# Reshaping a Nanobody Interface on a Glutaredoxin-Domain Protein

## The starting design and how it sits

The target is a glutaredoxin domain-containing protein from Aquificaceae. Glutaredoxins are small proteins that take part in thiol-disulfide redox chemistry.

Target sequence: MKFLLVTQEVCPRCDRAKKLLREVQREVPFEWEEVDMYEMLDTFTYLGIATTPVLLLEDEDEDYTEEHILFMGELPRKWRLKEIIESYIEKYAEPEREAV

The binder is a nanobody of 120 residues, and it contacts the target mainly through its three variable loops, CDR1 to CDR3.

Starting binder sequence: QVQLQESGGGLVQAGGSLRLSCAASGRTSSIFAMAWFRQTPGKEREFVAAINEITDNPLYADSVKGRLTISRGNAKNTVSLQMNVLKPDDTAVYYCAASTTGRILRPKYWGQGTQVTVSS

The predicted pose of the binder on its target:
């Protein structure tokens, strides 16, 4: 499980988002990567996204839909962001098992 | 291992309102998102709305945006669909659904469905 922060140059909200994710990462073990918006222009156009930053859950097949979007624009405060990331780690890391 | 029970369906006049509810039971800690789909005879199930149980972000189909509102219910693991300004085209069986992964539009668990009928 990995998060993507889609950013662009000259973006103060992107700079704040990067700083915030680094701060949370010191307290919670998770992976994230910064991706330039121009690398995801087709995805942004398809989804109708017109702002940065965007925090996404990475899709291994690159089949992005609105369901992958955690936040657009401003990220929540550190305590809420940490809480959300911890919940994603907990639910995503638990294997789904069918009752047999 | 997640059971879903819809309620609140019925007959309503065009322009009217209706509130659907869905309660989840069983292994509800595995729920990532809860959603509503609808189906008319002879057509595939159509996505209506979902709520990400982690971020509280709603997700809507374009056809219902502005008229339908998904929200958490009063009880934990309950979602509601407030349906306003109803049209005859909204007539369908409405299904509650739950996903256990980030694939919100591919839910694992389904309710039995509740009929909504909108008359002229």

Residues are counted sequentially along each chain, not by an antibody scheme. All structures and effects described here are computed by a prediction model, and none has been confirmed by experiment.

In the starting pose, CDR1 and CDR2 lie over a target helix. The backbones of binder S29 and I31 hydrogen-bond to the target's K91, and binder F32 rests on the target's Y88. In CDR2, binder I54 nestles among the target's I84, S87, Y88 and K91, while its backbone bonds to R80. Around it, binder N52 hydrogen-bonds to Y88, D56 forms a salt bridge with R80, and the side chain of N57 reaches the backbone of L70. In CDR3, binder I104 and L105 both meet the target's E67 through backbone hydrogen bonds and side-chain packing. Each step below is compared with the baseline, the best design so far.

## T100Y/L105K

Introduced into this binder, T100Y/L105K is a predicted setback for binding, and the baseline stays as it was. Binder T100 has no steady partner on the target, whereas L105 covers E67. Neither new side chain is placed with confidence. Lysine's charge could in principle suit the acidic E67, so the likelier problem is the loss of leucine's greasy surface, though the two swaps are not separated.

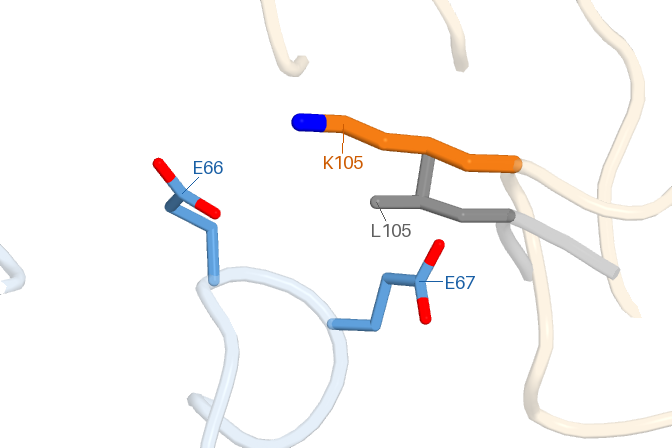
Close-up of L105K, with the old side chain in gray, the new one in orange and the target's E66 and E67 in blue. The close-ups each come from a single predicted structure, whose polar contacts are dashed; some don't hold up in repeat predictions, and the text doesn't count them.

## I31R/I104L

Carrying I31R/I104L, the complex with the target is predicted to be less stable than the baseline, which is kept. Binder I31 offers K91 a backbone hydrogen bond, and I104 sits against E67. The model is unsure where either replacement goes. Isoleucine to leucine is a mild change, while arginine puts a long, charged chain where a hydrophobic one was, so I31R is the more likely culprit.

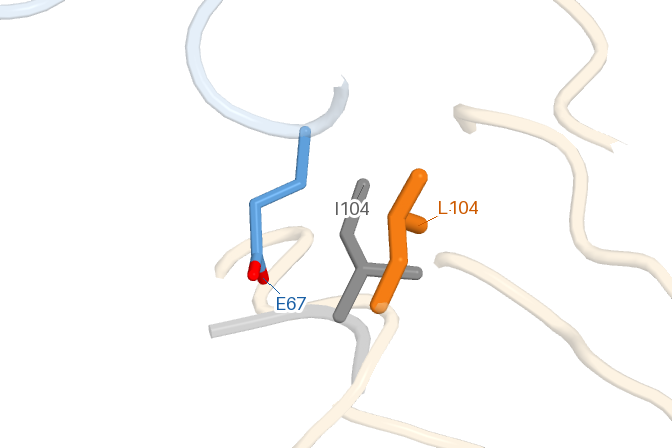
Close-up of I104L, laid onto the earlier design's pose, with the target's E67 drawn.

## F32W/G102I

On the matter of F32W/G102I, binding improves greatly in the prediction, and both swaps enter the baseline. Binder F32 packs against the target's Y88; W32 covers both Y88 and K91. Binder G102, with no side chain to offer, only grazes E67, whereas I102 rests on L57. Both swaps add hydrophobic surface, which probably helps, but their shares cannot be told apart.

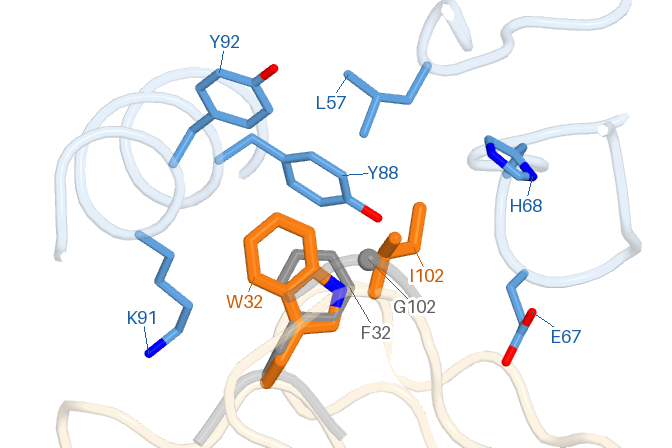
Close-up of F32W and G102I, with the target's L57, E67, H68, Y88, K91 and Y92 drawn.

## S29N/A33G/I104F

The predicted effect of S29N/A33G/I104F on binding is favorable, and the three swaps are carried forward. Their own contacts hardly explain it: N29 keeps the backbone bond to the target's K91, position 33 touches nothing steadily before or after, and F104 keeps both contacts with E67. Nearby, binder T55 shifts its packing from Y88 to I84. The source of the gain stays open.

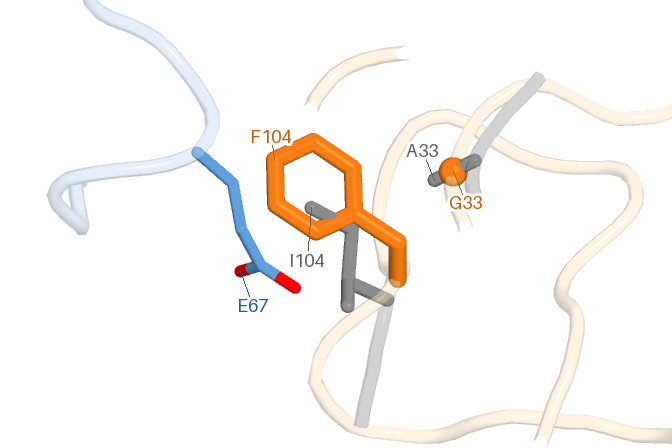
Close-up of I104F and A33G, with the target's E67 drawn.

## I31Q/N57F/T100R

The complex formed by the target and the binder bearing I31Q/N57F/T100R is predicted to be much looser than the baseline, which stands. In the baseline, I31 bonds to K91 through its backbone, N57 reaches the backbone of L70, and T100 hydrogen-bonds to the target's E96. None of the replacements settles into a trusted position. Phenylalanine cannot make N57's side-chain hydrogen bond, a plausible part of the loss, but the three swaps are not isolated.

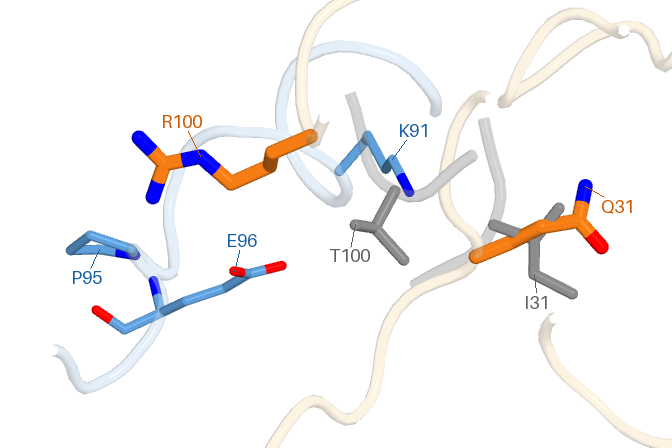
Close-up of T100R and I31Q, with the target's K91, P95 and E96 drawn.

## L59N/I102L

L59N/I102L is predicted to leave complex formation essentially unaffected, and the baseline is retained. Binder L59 packs on the target's E66, which N59 merely brushes. L102 keeps I102's contacts with L57 and E67 and adds H68. Elsewhere, N57 gains a bond to the backbone of I69, while L105 loses its backbone bond to E67. Leucine is as hydrophobic as isoleucine, which may be why position 102 tolerates it.

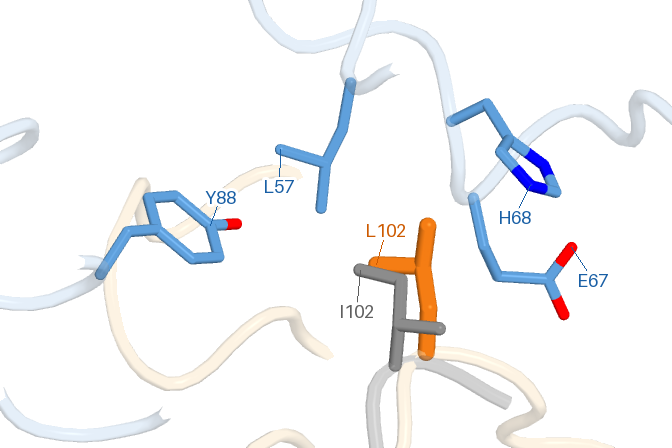
Close-up of I102L, with the target's L57, E67, H68 and Y88 drawn.

## R27F/I54R/L105N

Introduced into this binder, R27F/I54R/L105N is a large predicted setback for binding, so the baseline does not move. Binder R27 makes only a glancing approach to the target's R97, but I54 fills the space among I84, S87, Y88 and K91, and L105 holds E67. All three new side chains are placed uncertainly. Two hydrophobic contacts are replaced by polar or charged groups, a likely cause that this combination cannot divide.

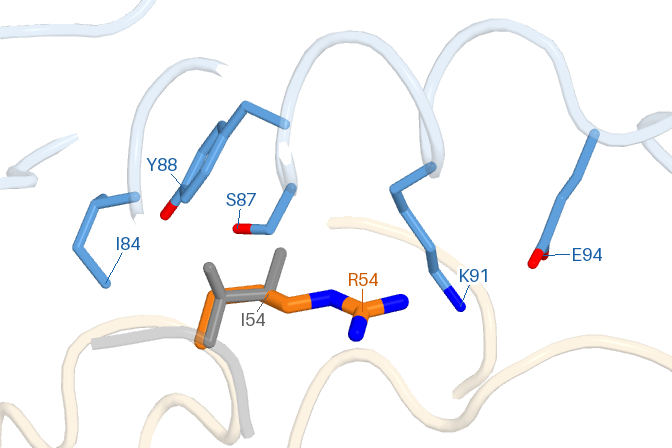
Close-up of I54R, with the target's I84, S87, Y88, K91 and E94 drawn.

## N29S

Carrying N29S, the complex with the target is predicted to be about as stable as the baseline, which remains. S29 makes the same backbone hydrogen bond to the target's K91 as N29 does. Some neighbors gain contacts: T55 with Y88, N57 with the backbone of I69, and I102 with H68. Because the bond comes from the backbone, the choice between these two small polar side chains probably matters little.

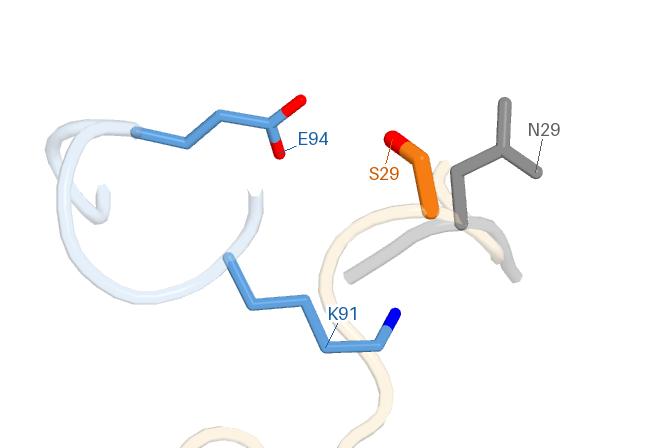
Close-up of N29S, with the target's K91 and E94 drawn.

## I31R

On the matter of I31R, now alone, binding suffers badly in the prediction, and I31 is kept. R31 still makes the backbone bond to the target's K91, and binder E53 gains a hydrogen bond to Y92. However, N29 loses its own bond to K91, and W32 loses its packing on Y88 and K91. The long polar chain probably disturbs CDR1 around it, a reading that also fits the failure of the combination containing I31Q.

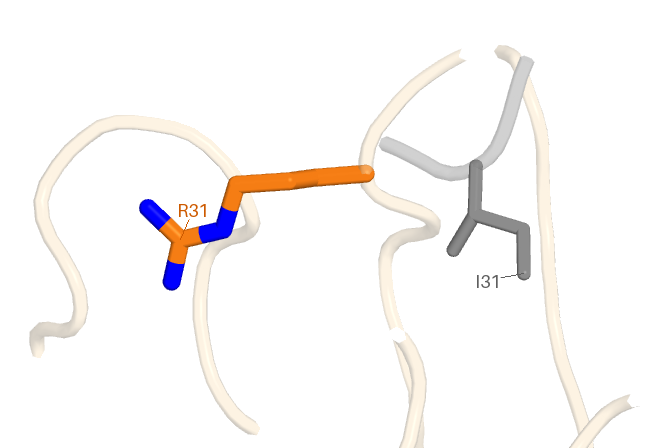
Close-up of I31R, with the old binder laid onto the new pose and no target residue near enough to be drawn.

## T55K

The predicted effect of T55K on binding is strongly detrimental, and the baseline keeps its threonine. Binder T55 packs on the target's I84, while K55 hydrogen-bonds to the backbone of I69. That new bond comes with three losses: N52 to Y88, the backbone of I54 to R80, and N57 to the backbone of L70. A long, charged side chain probably fits poorly in this crowded part of CDR2.

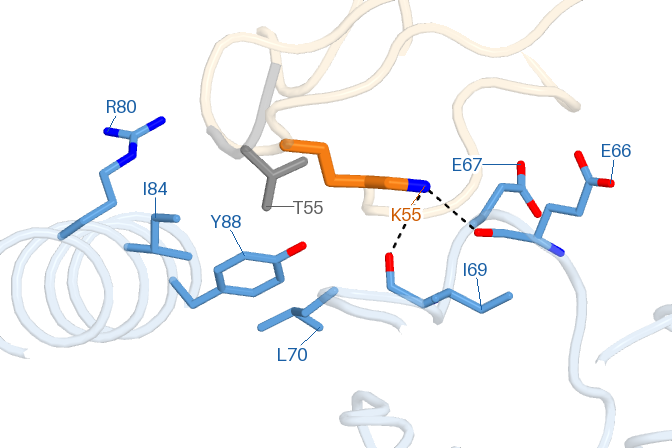
Close-up of T55K, with the target's E66, E67, I69, L70, R80, I84 and Y88 drawn.

## F104L

The complex formed by the target and the binder bearing F104L is predicted to be tighter than the baseline, and L104 is carried forward. Its own contacts with the target's E67 are unchanged, in both backbone bond and packing. The visible gains lie elsewhere: W32 reaches L57, N57 bonds to the backbone of I69 as well as L70, and I102 touches H68. Leucine is smaller than phenylalanine, which may let the neighbors settle closer.

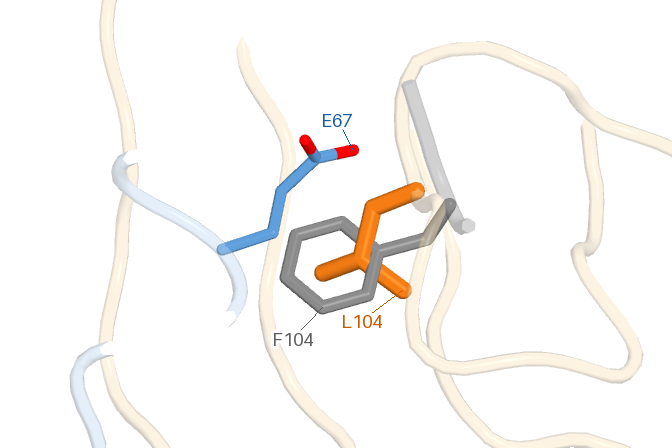
Close-up of F104L, with the target's E67 drawn.

## I54Y

I54Y is predicted to disfavor complex formation strongly, and I54 stays in the baseline. The isoleucine packs on four target residues, I84, S87, Y88 and K91, and its backbone bonds to R80. The model cannot settle Y54 in its place. Tyrosine is larger and carries a polar hydroxyl, so it probably does not fit where a compact, greasy side chain did.

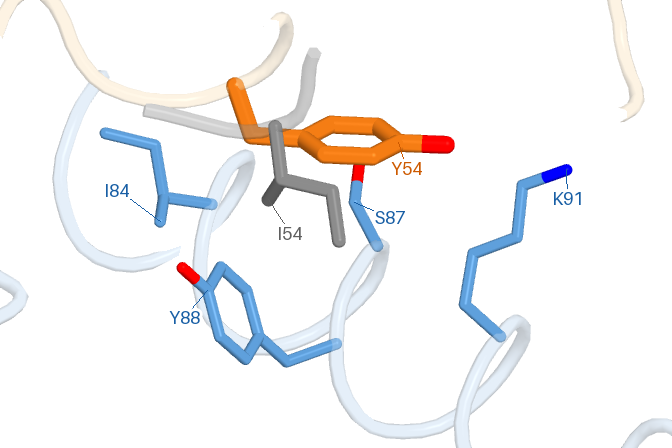
Close-up of I54Y, with the target's I84, S87, Y88 and K91 drawn.

## W32T/R103E

Introduced into this binder, W32T/R103E is a large predicted setback for binding, and the baseline holds. W32 spans the target's L57, Y88, K91 and Y92; T32 keeps only K91 and Y92. R103 forms salt bridges with D59 and D63, while E103 just skims E67. Reversing the charge beside acidic residues is an evident mismatch, though the lost tryptophan may weigh as much.

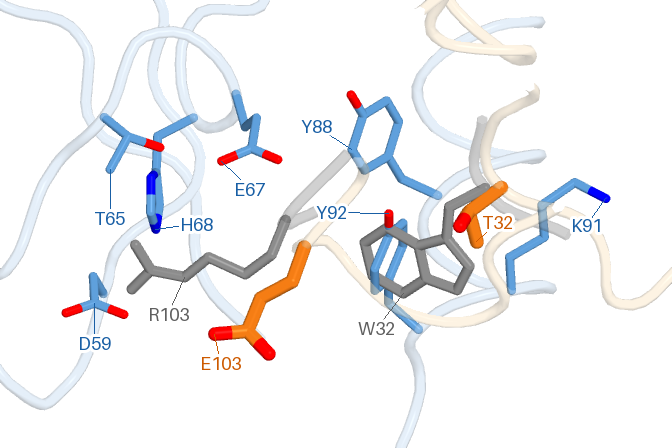
Close-up of W32T and R103E, with the target's D59, T65, E67, H68, Y88, K91 and Y92 drawn.

## N29D/N52S

Carrying N29D/N52S, the complex with the target is predicted to be less stable than the baseline, which is kept. D29 retains the backbone bond to the target's K91 but brings a negative charge close to E98, also negative. S52 loses N52's hydrogen bond to Y88. Either repulsion or the missing bond could account for the drop, and nothing here separates them.

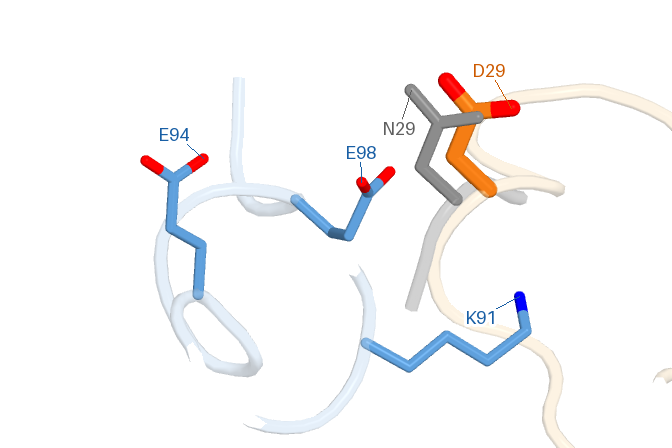
Close-up of N29D, with the target's K91, E94 and E98 drawn.

## I54N

On the matter of I54N, binding suffers heavily in the prediction, and the baseline is unchanged. Asparagine is close to isoleucine in size, yet the model finds no dependable place for it among the target's I84, S87, Y88 and K91. Since size is nearly preserved, the loss of hydrophobic character is the probable reason.

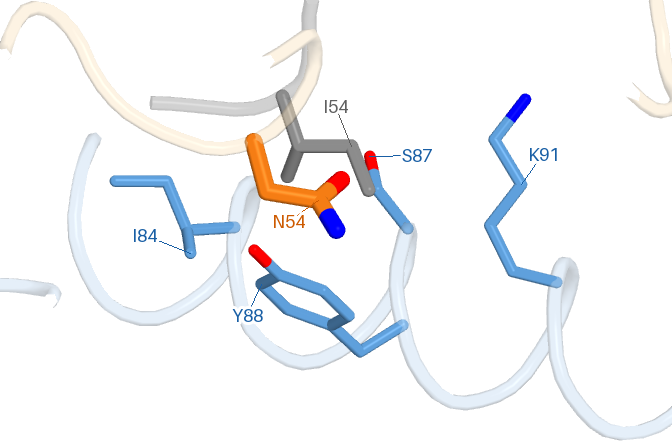
Close-up of I54N, laid onto the earlier design's pose, with the target's I84, S87, Y88 and K91 drawn.

## I54N/T55D

The predicted effect of I54N/T55D on binding is strongly detrimental, and neither swap is kept. I54N alone already does large damage, so this pair says little about T55D itself. In the baseline, T55 packs on the target's L70; D55, like N54, has no reliable position. A charged group is an unlikely match for that hydrophobic neighbor.

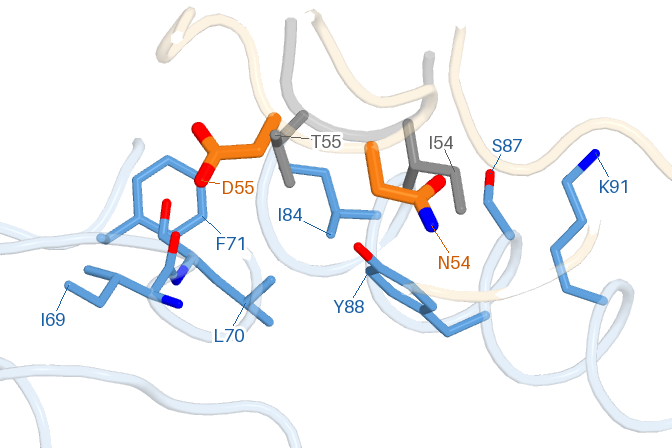
Close-up of I54N and T55D, laid onto the earlier design's pose, with the target's I69, L70, F71, I84, S87, Y88 and K91 drawn.

## W32Y/N57F/I102R

The complex formed by the target and the binder bearing W32Y/N57F/I102R is predicted to be far looser than the baseline, which stays. The swaps touch three working positions: W32 on its broad patch, N57 on the backbones of I69 and L70, and I102 on L57, E67 and H68. No replacement is positioned confidently. Losing N57's side-chain hydrogen bonds probably contributes, but the blame cannot be apportioned.

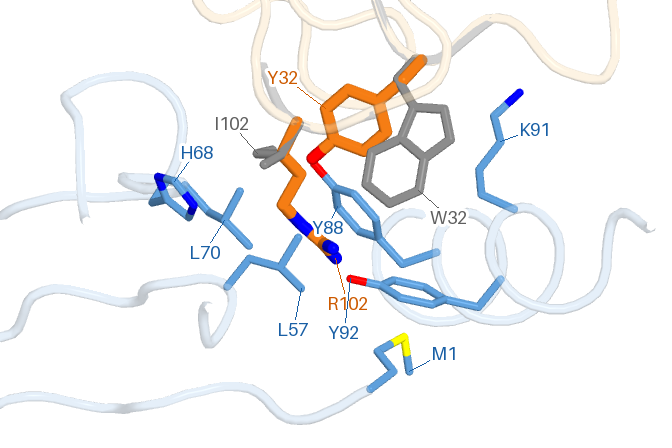
Close-up of I102R and W32Y, laid onto the earlier design's pose, with the target's M1, L57, H68, L70, Y88, K91 and Y92 drawn.

## I102V

I102V is predicted to leave complex formation about as it was, and I102 remains in the baseline. V102 touches the same three target residues, L57, E67 and H68. Valine is slightly smaller but still branched and hydrophobic, which is probably all this position asks.

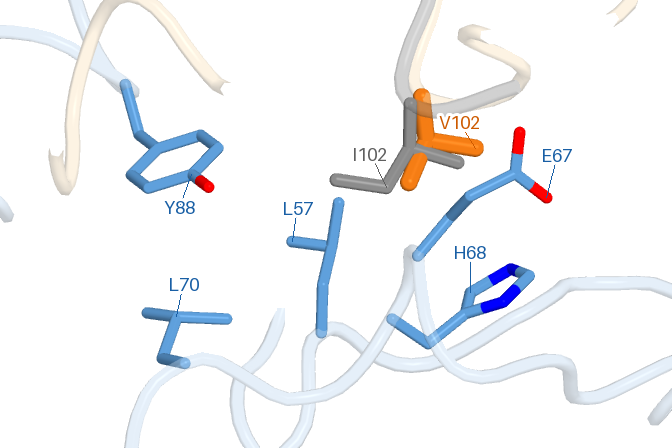
Close-up of I102V, with the target's L57, E67, H68, L70 and Y88 drawn.

## The final design

The best design overall is the one reached with F104L. It differs from the start by S29N, F32W, A33G, G102I and I104L, and its predicted binding is far stronger than the starting design's.

Final binder sequence: QVQLQESGGGLVQAGGSLRLSCAASGRTNSIWGMAWFRQTPGKEREFVAAINEITDNPLYADSVKGRLTISRGNAKNTVSLQMNVLKPDDTAVYYCAASTTIRLLRPKYWGQGTQVTVSS

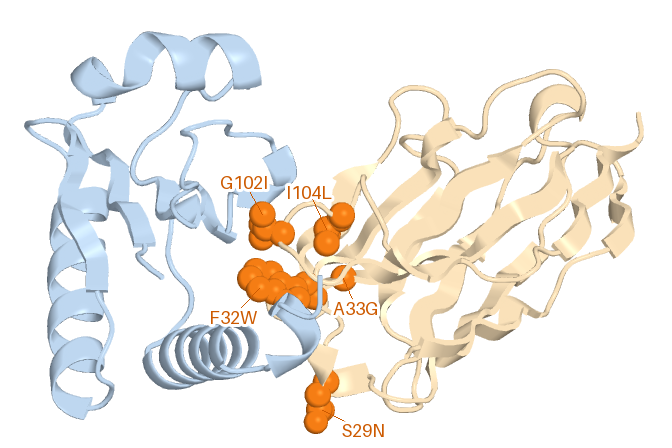
The whole final complex, with the target in pale blue, the binder in pale orange and the side chains that differ from the start as orange spheres.

## What this target wants from a binder

The predictions favor a hydrophobic center with polar and charged contacts around it. The clearest demand is at binder position 54, where a compact, greasy isoleucine meets the target's I84, S87, Y88 and K91. Tyrosine and asparagine each fail there alone, and arginine fails in combination. Position 31 also favors isoleucine: arginine does large harm alone, and glutamine appears only in a failed combination. At position 55, a small threonine is preferred to lysine, with aspartate untested alone.

Position 32 appears to want a broad aromatic side chain. Tryptophan arrives with a large gain, but always alongside another swap, as do its failed replacements. Position 102 accepts isoleucine or valine, and apparently leucine; arginine fails only in company. At 104, leucine is favored over phenylalanine, while leucine at 105 seems worth keeping, since both polar replacements sit in losing combinations.

Among the polar contacts, N57 reaches the backbones of I69 and L70, and R103 pairs with D59 and D63. Keeping both is prudent, although neither is tested alone. The salt bridge from D56 to R80 persists in the final design but is never challenged. Position 29 takes serine or asparagine equally well, while aspartate is doubtful near E98.

What to avoid, then, is polar or bulky replacement at 54, long polar chains at 31 and 55, and negative charge facing the target's acidic patches.